User: The target is a GrpB family protein from the FCB group.

Target sequence: MPLVQTKIIPTDTESGISLNNLKKEELGKLFPIIIKDYSDTWPDLYASEAKLLTDSFSHTEIVRIDHIGSTAIPGLKSKPTIDILLQITEQIDISKLKDIFTTLGYLINDHPENPAPHLTYVKGYTSQGFKGQAYHVHIRYGGDWDEIRFRDYLIRHEEIAKEYETLKLELAEKYPNDREAYTASKTEWIERINTLTRKQCNGAQRILDTLPV

Starting nanobody: EVQLLESGGGEVQPGGSLRLSCAASGFTFSIYTMSWYRQAPGKQREWVSTIIFGDVTLYAESVKGRFTISRDNAKNTLYLQMSSLRAEDTAVYYCAKHPLGGVIIGSGNLGGIYWGQGTLVTVKP

Predicted starting complex, target first:
Amino acid sequence: MPLVQTKIIPTDTESGISLNNLKKEELGKLFPIIIKDYSDTWPDLYASEAKLLTDSFSHTEIVRIDHIGSTAIPGLKSKPTIDILLQITEQIDISKLKDIFTTLGYLINDHPENPAPHLTYVKGYTSQGFKGQAYHVHIRYGGDWDEIRFRDYLIRHEEIAKEYETLKLELAEKYPNDREAYTASKTEWIERINTLTRKQCNGAQRILDTLPV
Amino acid sequence: EVQLLESGGGEVQPGGSLRLSCAASGFTFSIYTMSWYRQAPGKQREWVSTIIFGDVTLYAESVKGRFTISRDNAKNTLYLQMSSLRAEDTAVYYCAKHPLGGVIIGSGNLGGIYWGQGTLVTVKP
């Protein structure tokens, strides 16, 4: 039962095998945890994908798109997954959004426990393992999201980013084929940072609210 | 220390042209998304245009076809070429540096932007 990684992956019809039908152990072997050195190509891969996404929507439909997760932090070793947070407006047509992601080659990864609209899209996952660059696009309405503050904090605090890297390397060695255990084991550390960044964001938000007239 | 210094504002007749510049320092200019925003008196700051590193450009519908955003990474300078100016384009224009990895579009959710001090553009009625 995939809980916290690529939890629900739509049917891959090319092989006749649905990824949702695979056991946790089979998914873990198909999509192992591999930590790589930081690649200068990761920002370029994000930028290209961000262009495809922003070209597909108007400014009345989306308000921002952010590179998030470990690949957004220069110099940090991580899984080579490009995580993207796409903030949409209430004016967007969800049916159109779903069609656009399908046209761009994404599979829906439905997460009813995530914030509304509960949509995550993934690309680079097949019945034969990873194919090409893996992308995760997290769909959110406009808000003050922890993922953005977490990225910005780790960029500013290299020593904290190295602590996170060390933790990830240890967990990848311990759980190389268990994405659920790997992800769950990071939760306490991530929440400690999120608590710190929420305090900083409150101060930063007050500064932004007072920008010159 | 990050600095953004806008220039090129002034008075212009309707239908005229201006070119705004933003000199950037204190960060690696070429890897950041940059934008222009504007604020008319008594109004909220509104998005004008964004350039993502790698030269991808985005425009607000109200300026599309009239304004061109560009950057010169060797000179650490962001530009806004404005043409066919209208009275409603009168505003203080702000250079904006996005957070690393962020592409902010539109006028909501501006968290993480670093702002310049602005340059005034006045289009006479």

Expert: All the structures and binding effects discussed here are computed predictions rather than measurements.

User: With the F53T swap, does the binder become less sticky toward the target?

Expert: No, it is predicted to become stickier, and this variant becomes the template for further swaps. In CDR2, F53 rests against P43 and A47 on a target helix, whereas threonine only grazes A47. A small polar side chain may suit this spot better than a bulky ring, though the contacts alone don't explain the gain.

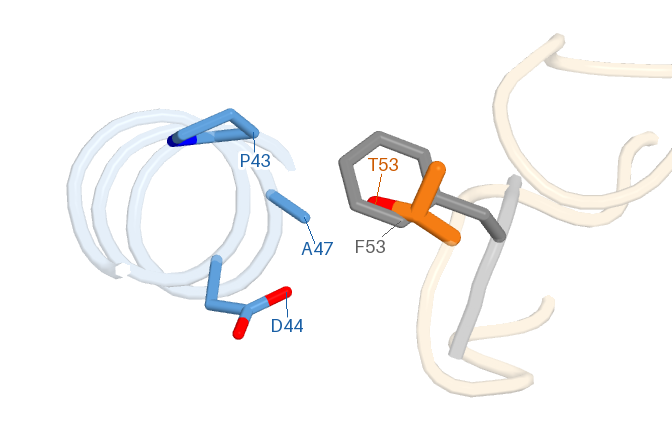
F53T beside target P43, D44 and A47, with the old side chain gray, the new one orange and the target's residues blue. Here and below, any dashes link polar atoms that lie close in one sampled model; the text counts only contacts that most of the models share.

User: Compared with the template, does G102S have improved binding?

Expert: Yes, predicted binding improves, and S102 is carried forward. This CDR3 glycine only brushes target I65, D66 and R151, while serine hydrogen-bonds to target R64, D66 and R151. Its small hydroxyl probably helps by engaging this charged cluster without crowding it.

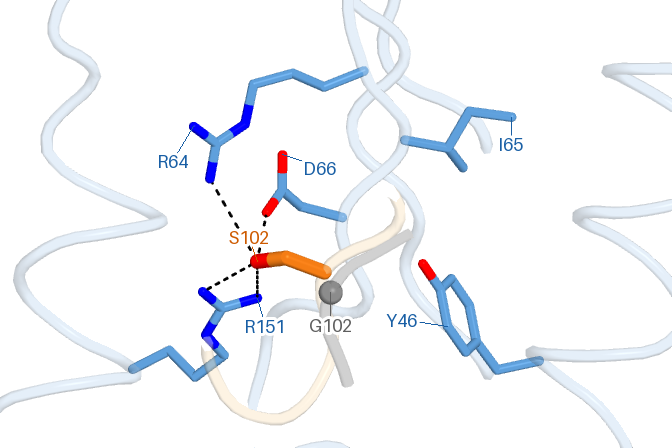
G102S with target Y46, R64, I65, D66 and R151.

User: Choose one label for V103W: beneficial, detrimental or neutral.

Expert: Detrimental, and severely so in the prediction, so the template keeps valine. V103 in CDR3 lies against target Y46, and its backbone hydrogen-bonds to Y46 and to the backbone of target I65. The tryptophan variant cannot be placed reliably on the target, so its contacts are unknown. The double ring may simply be too large.

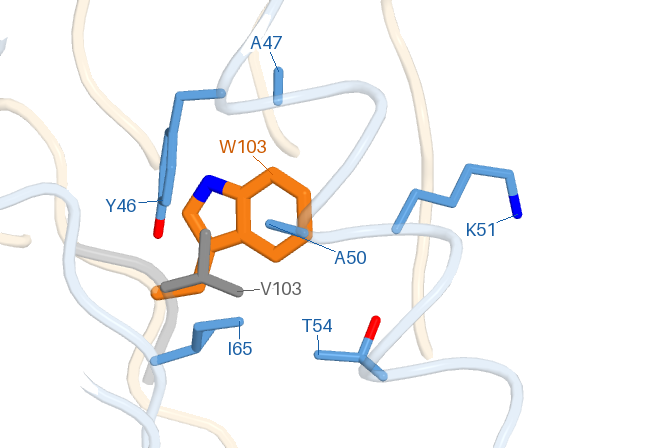
V103W with target Y46, A47, A50, K51, T54 and I65.

User: Consider V103F. Does it raise, lower or preserve binding?

Expert: It lowers predicted binding sharply and is set aside. Phenylalanine keeps the backbone pairing with target I65, but leans on target T54 and I65 instead of Y46. Binder L58 also loses its contact with T54, and binder G101 its hydrogen bond to Y46. The ring appears to make room for itself at its neighbours' expense.

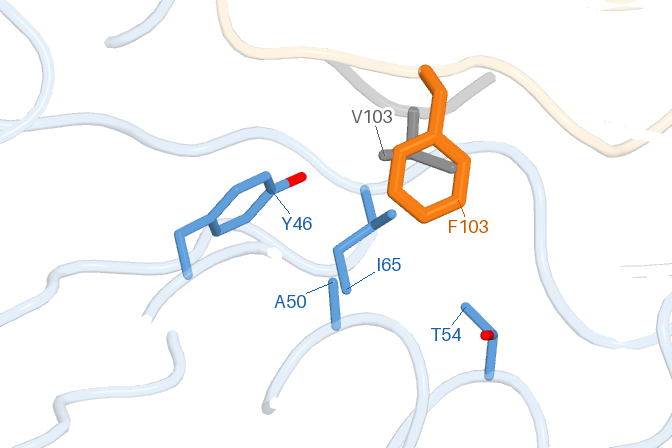
V103F with target Y46, A50, T54 and I65.

User: Would leaving out G111D mean missing a better binder?

Expert: No, it is expected to bind about the same, and the template stands. The backbone of this CDR3 glycine hydrogen-bonds to target R64, whereas aspartate makes only glancing contact with it. Despite the opposite charges, no salt bridge appears.

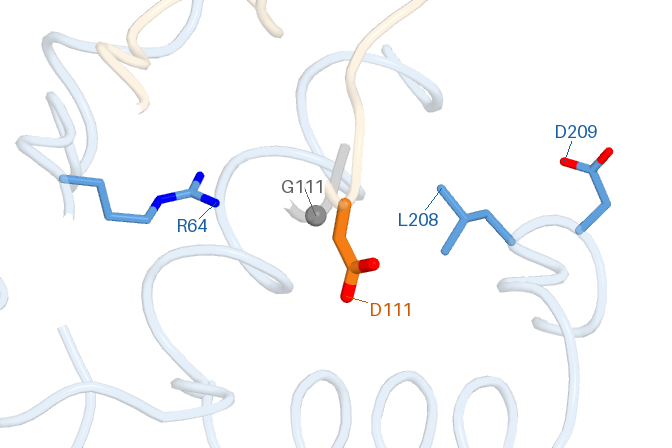
G111D with target R64, L208 and D209.

User: Does V103Y improve complementarity at the interface?

Expert: No, modelled binding is far worse, so V103 stays. Valine sits against target Y46 and pairs with the backbone of target I65, but tyrosine yields no trustworthy bound arrangement. All three aromatics fare badly here, which suggests a limit on size.

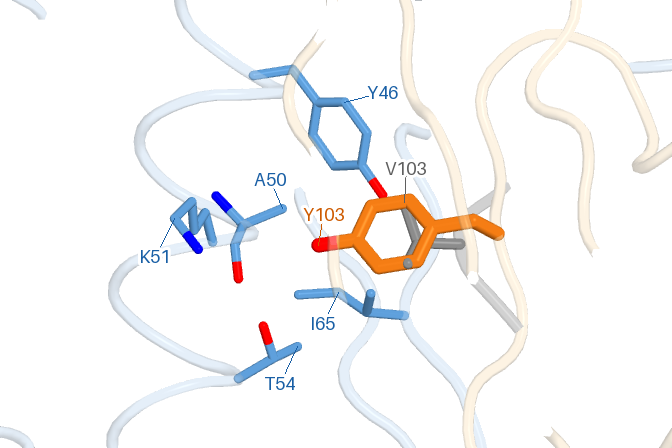
V103Y with target Y46, A50, K51, T54 and I65.

User: Does G101S make the binder less sticky?

Expert: Yes, it is predicted to be much less sticky, and glycine is retained. G101 in CDR3 uses its backbone to hydrogen-bond with target Y46, H67 and R151. Serine keeps the bonds to H67 and R151 and presses against R151, but the Y46 bond disappears, and binder L100 loses its hold on target P74. Even a small side chain seems to disturb how the loop sits.

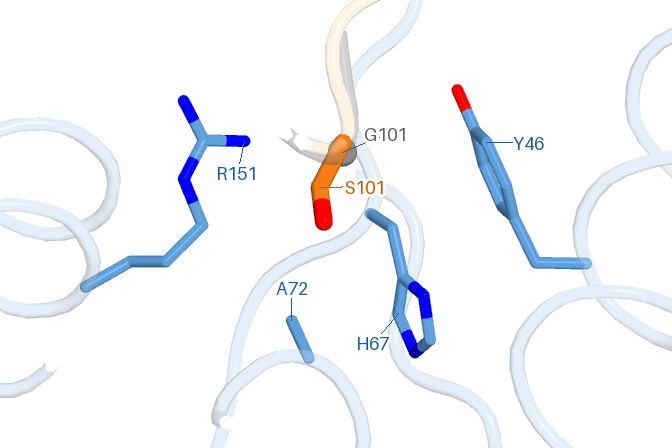
G101S with target Y46, H67, A72 and R151.

User: This round tries I52M. Has binding improved over the template?

Expert: Yes, computed binding improves, and M52 joins the template. Both side chains at this CDR2 position touch A47 on the target helix. Elsewhere, binder V103 gains contact with target I65, while binder G101 loses its bond to target Y46. Flexible, unbranched methionine may let the interface settle differently, although its own contacts don't account for the gain.

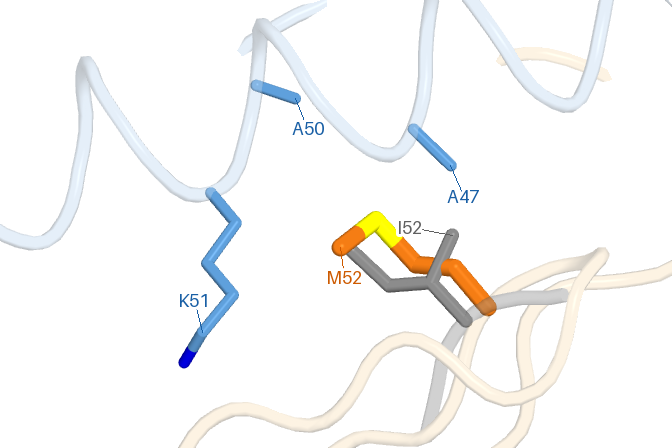
I52M with target A47, A50 and K51.

User: Is G108D beneficial, detrimental or neutral?

Expert: Neutral in the prediction, so it is not adopted. Neither glycine nor aspartate at this CDR3 position makes lasting contact with the target, which probably explains why the added charge matters little.

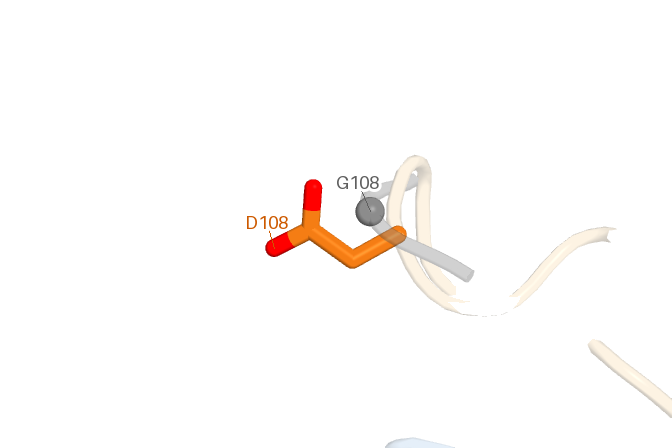
G108D, with no target residue near enough to draw.

User: Does L100K raise, lower or preserve binding?

Expert: It greatly lowers predicted binding, and the template keeps leucine. L100 in CDR3 nestles against target P74 and I155. Lysine still reaches P74 and makes a backbone hydrogen bond to target R151, but loses I155. A charged tip is probably a poor substitute for leucine's branched hydrocarbon on this nonpolar patch.

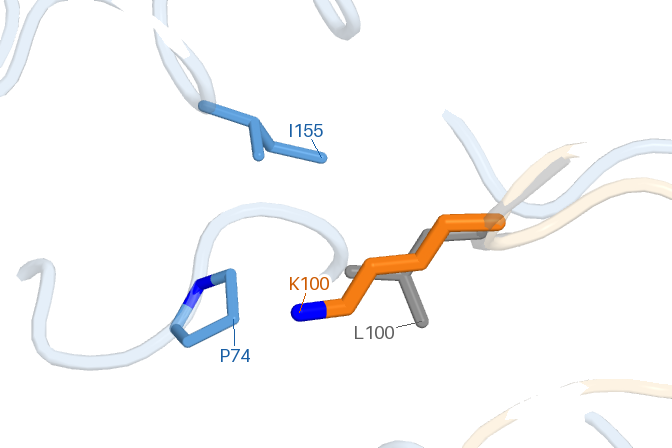
L100K with target P74 and I155.

User: If I skip L100A, do I miss a better binder?

Expert: No, expected binding falls steeply, so L100 stays. Alanine has a backbone hydrogen bond to target R151 but gives up leucine's contacts with both target P74 and I155. Together with the lysine round, this suggests that the position needs reach as well as hydrophobicity.

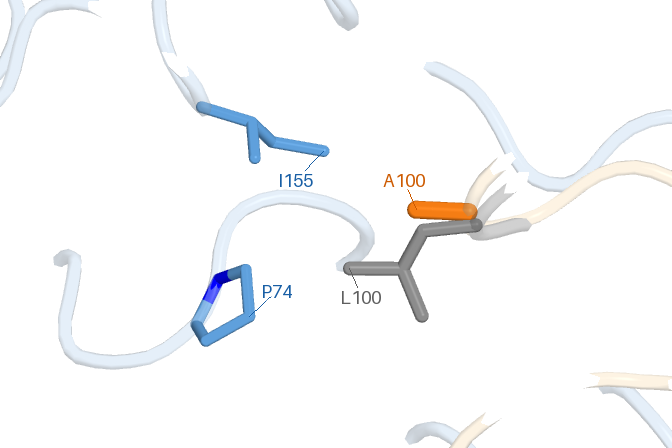
L100A with target P74 and I155.

User: Does Y114M improve the fit to the target?

Expert: No, modelled binding is essentially unchanged, and the template stays as it is. This CDR3 position has no persistent partner on the target with either tyrosine or methionine, so the ring apparently contributes little to the interface.

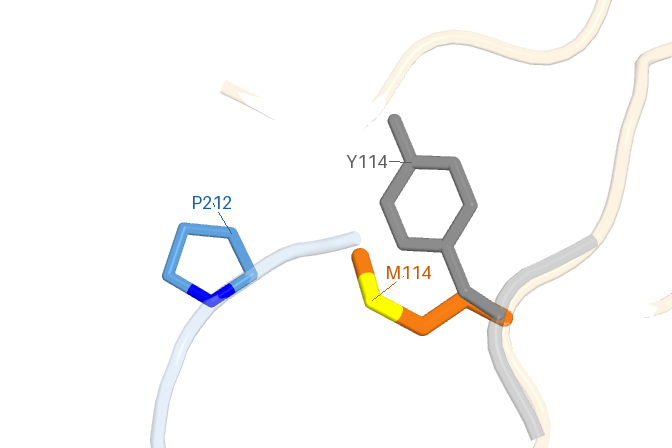
Y114M with target P212.

User: Is the binder less sticky with G101L?

Expert: Yes, far less sticky by prediction, and the swap is dropped. Glycine's backbone bonds to target H67 and R151, whereas the leucine variant has no dependable placement on the target. Since serine also fares badly, the loop probably needs glycine's tiny size or its unusual backbone freedom.

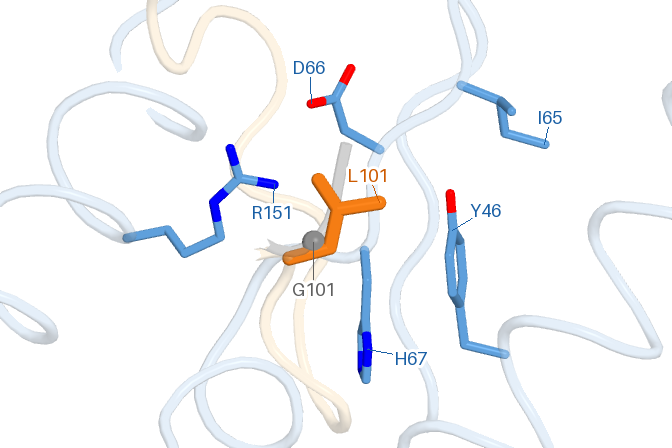
G101L laid onto the earlier design's pose, with target Y46, I65, D66, H67 and R151.

User: Against the template, does T33S improve binding?

Expert: Yes, predicted binding improves, and S33 enters the template. Neither residue at this CDR1 position holds a steady contact with the target. Elsewhere, however, binder M52 now touches target A50, and in the binder's framework A60 meets target H59 while E61 hydrogen-bonds to that histidine's backbone. Binder V103 loses its packing against target Y46. The benefit looks indirect, perhaps because removing a methyl group lets nearby parts of the binder shift.

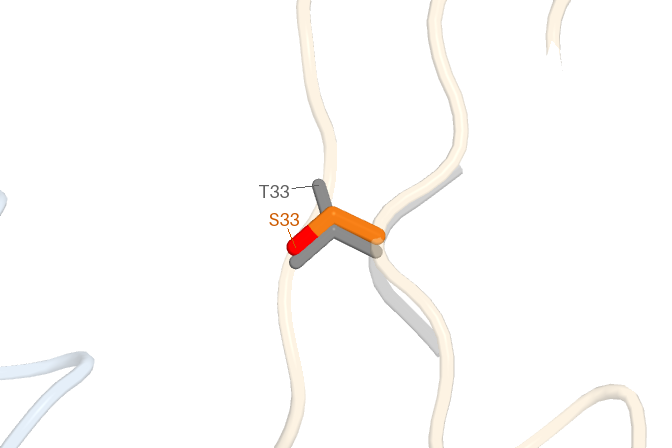
T33S, with no target residue near enough to draw.

User: Which label fits G106N: beneficial, detrimental or neutral?

Expert: Neutral, as computed, so glycine remains. G106 in CDR3 pairs its backbone with those of target I62 and V63. Asparagine preserves this and adds hydrogen bonds to the backbone of target H59 and I62. These may only repay the cost of stripping water from the amide.

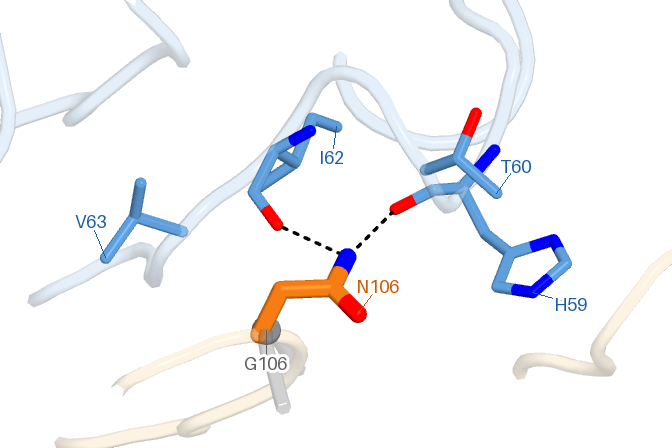
G106N with target H59, T60, I62 and V63.

User: Which design comes out best overall?

Expert: The one combining T33S, I52M, F53T and G102S. It is predicted to bind far better than the starting nanobody, and its interface is modelled with confidence.

Its sequence: EVQLLESGGGEVQPGGSLRLSCAASGFTFSIYSMSWYRQAPGKQREWVSTIMTGDVTLYAESVKGRFTISRDNAKNTLYLQMSSLRAEDTAVYYCAKHPLGSVIIGSGNLGGIYWGQGTLVTVKP

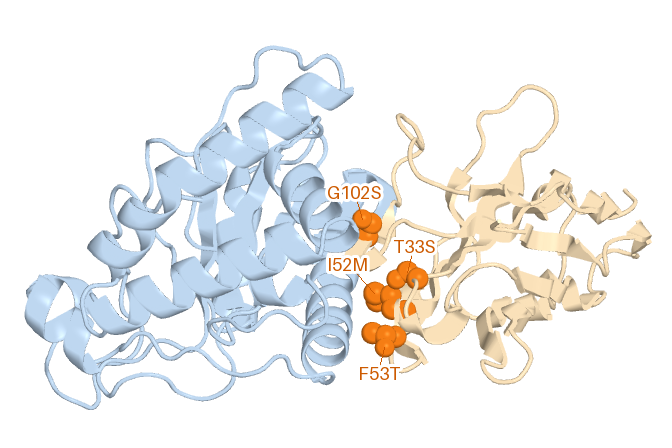
The whole final complex, with the target pale blue, the binder pale orange and the side chains that differ from the start as orange spheres.

User: What does this target want from a binder?

Expert: The predictions favor a CDR3 that runs backbone to backbone along the target's strand and adjoining loop, with binder G101, V103, I105 and G106 bonding to the stretch from target I62 to H67. They favor a sizeable nonpolar side chain like leucine at binder position 100 for target P74 and I155, glycine at 101, a small polar serine at 102 for target R64, D66 and R151, and compact valine at 103. Binder I104 lies against target R64, and binder I105 against target H59 and I62, though neither position is varied here.

CDR2 covers the target helix. Flexible, nonpolar M52 meets target A47 and A50, and small, polar T53 hydrogen-bonds to target D44 in the final design, while binder V56, T57 and L58 gather around target K51. Framework W47, A60 and E61 contact target H59, and serine is preferred to threonine at binder position 33, apparently indirectly.

The predictions argue against aromatics at binder position 103, replacing the glycine at 101, and shortening or charging the leucine at 100. They show no advantage in the swaps tried at 106, 108, 111 and 114, even where extra hydrogen bonds form.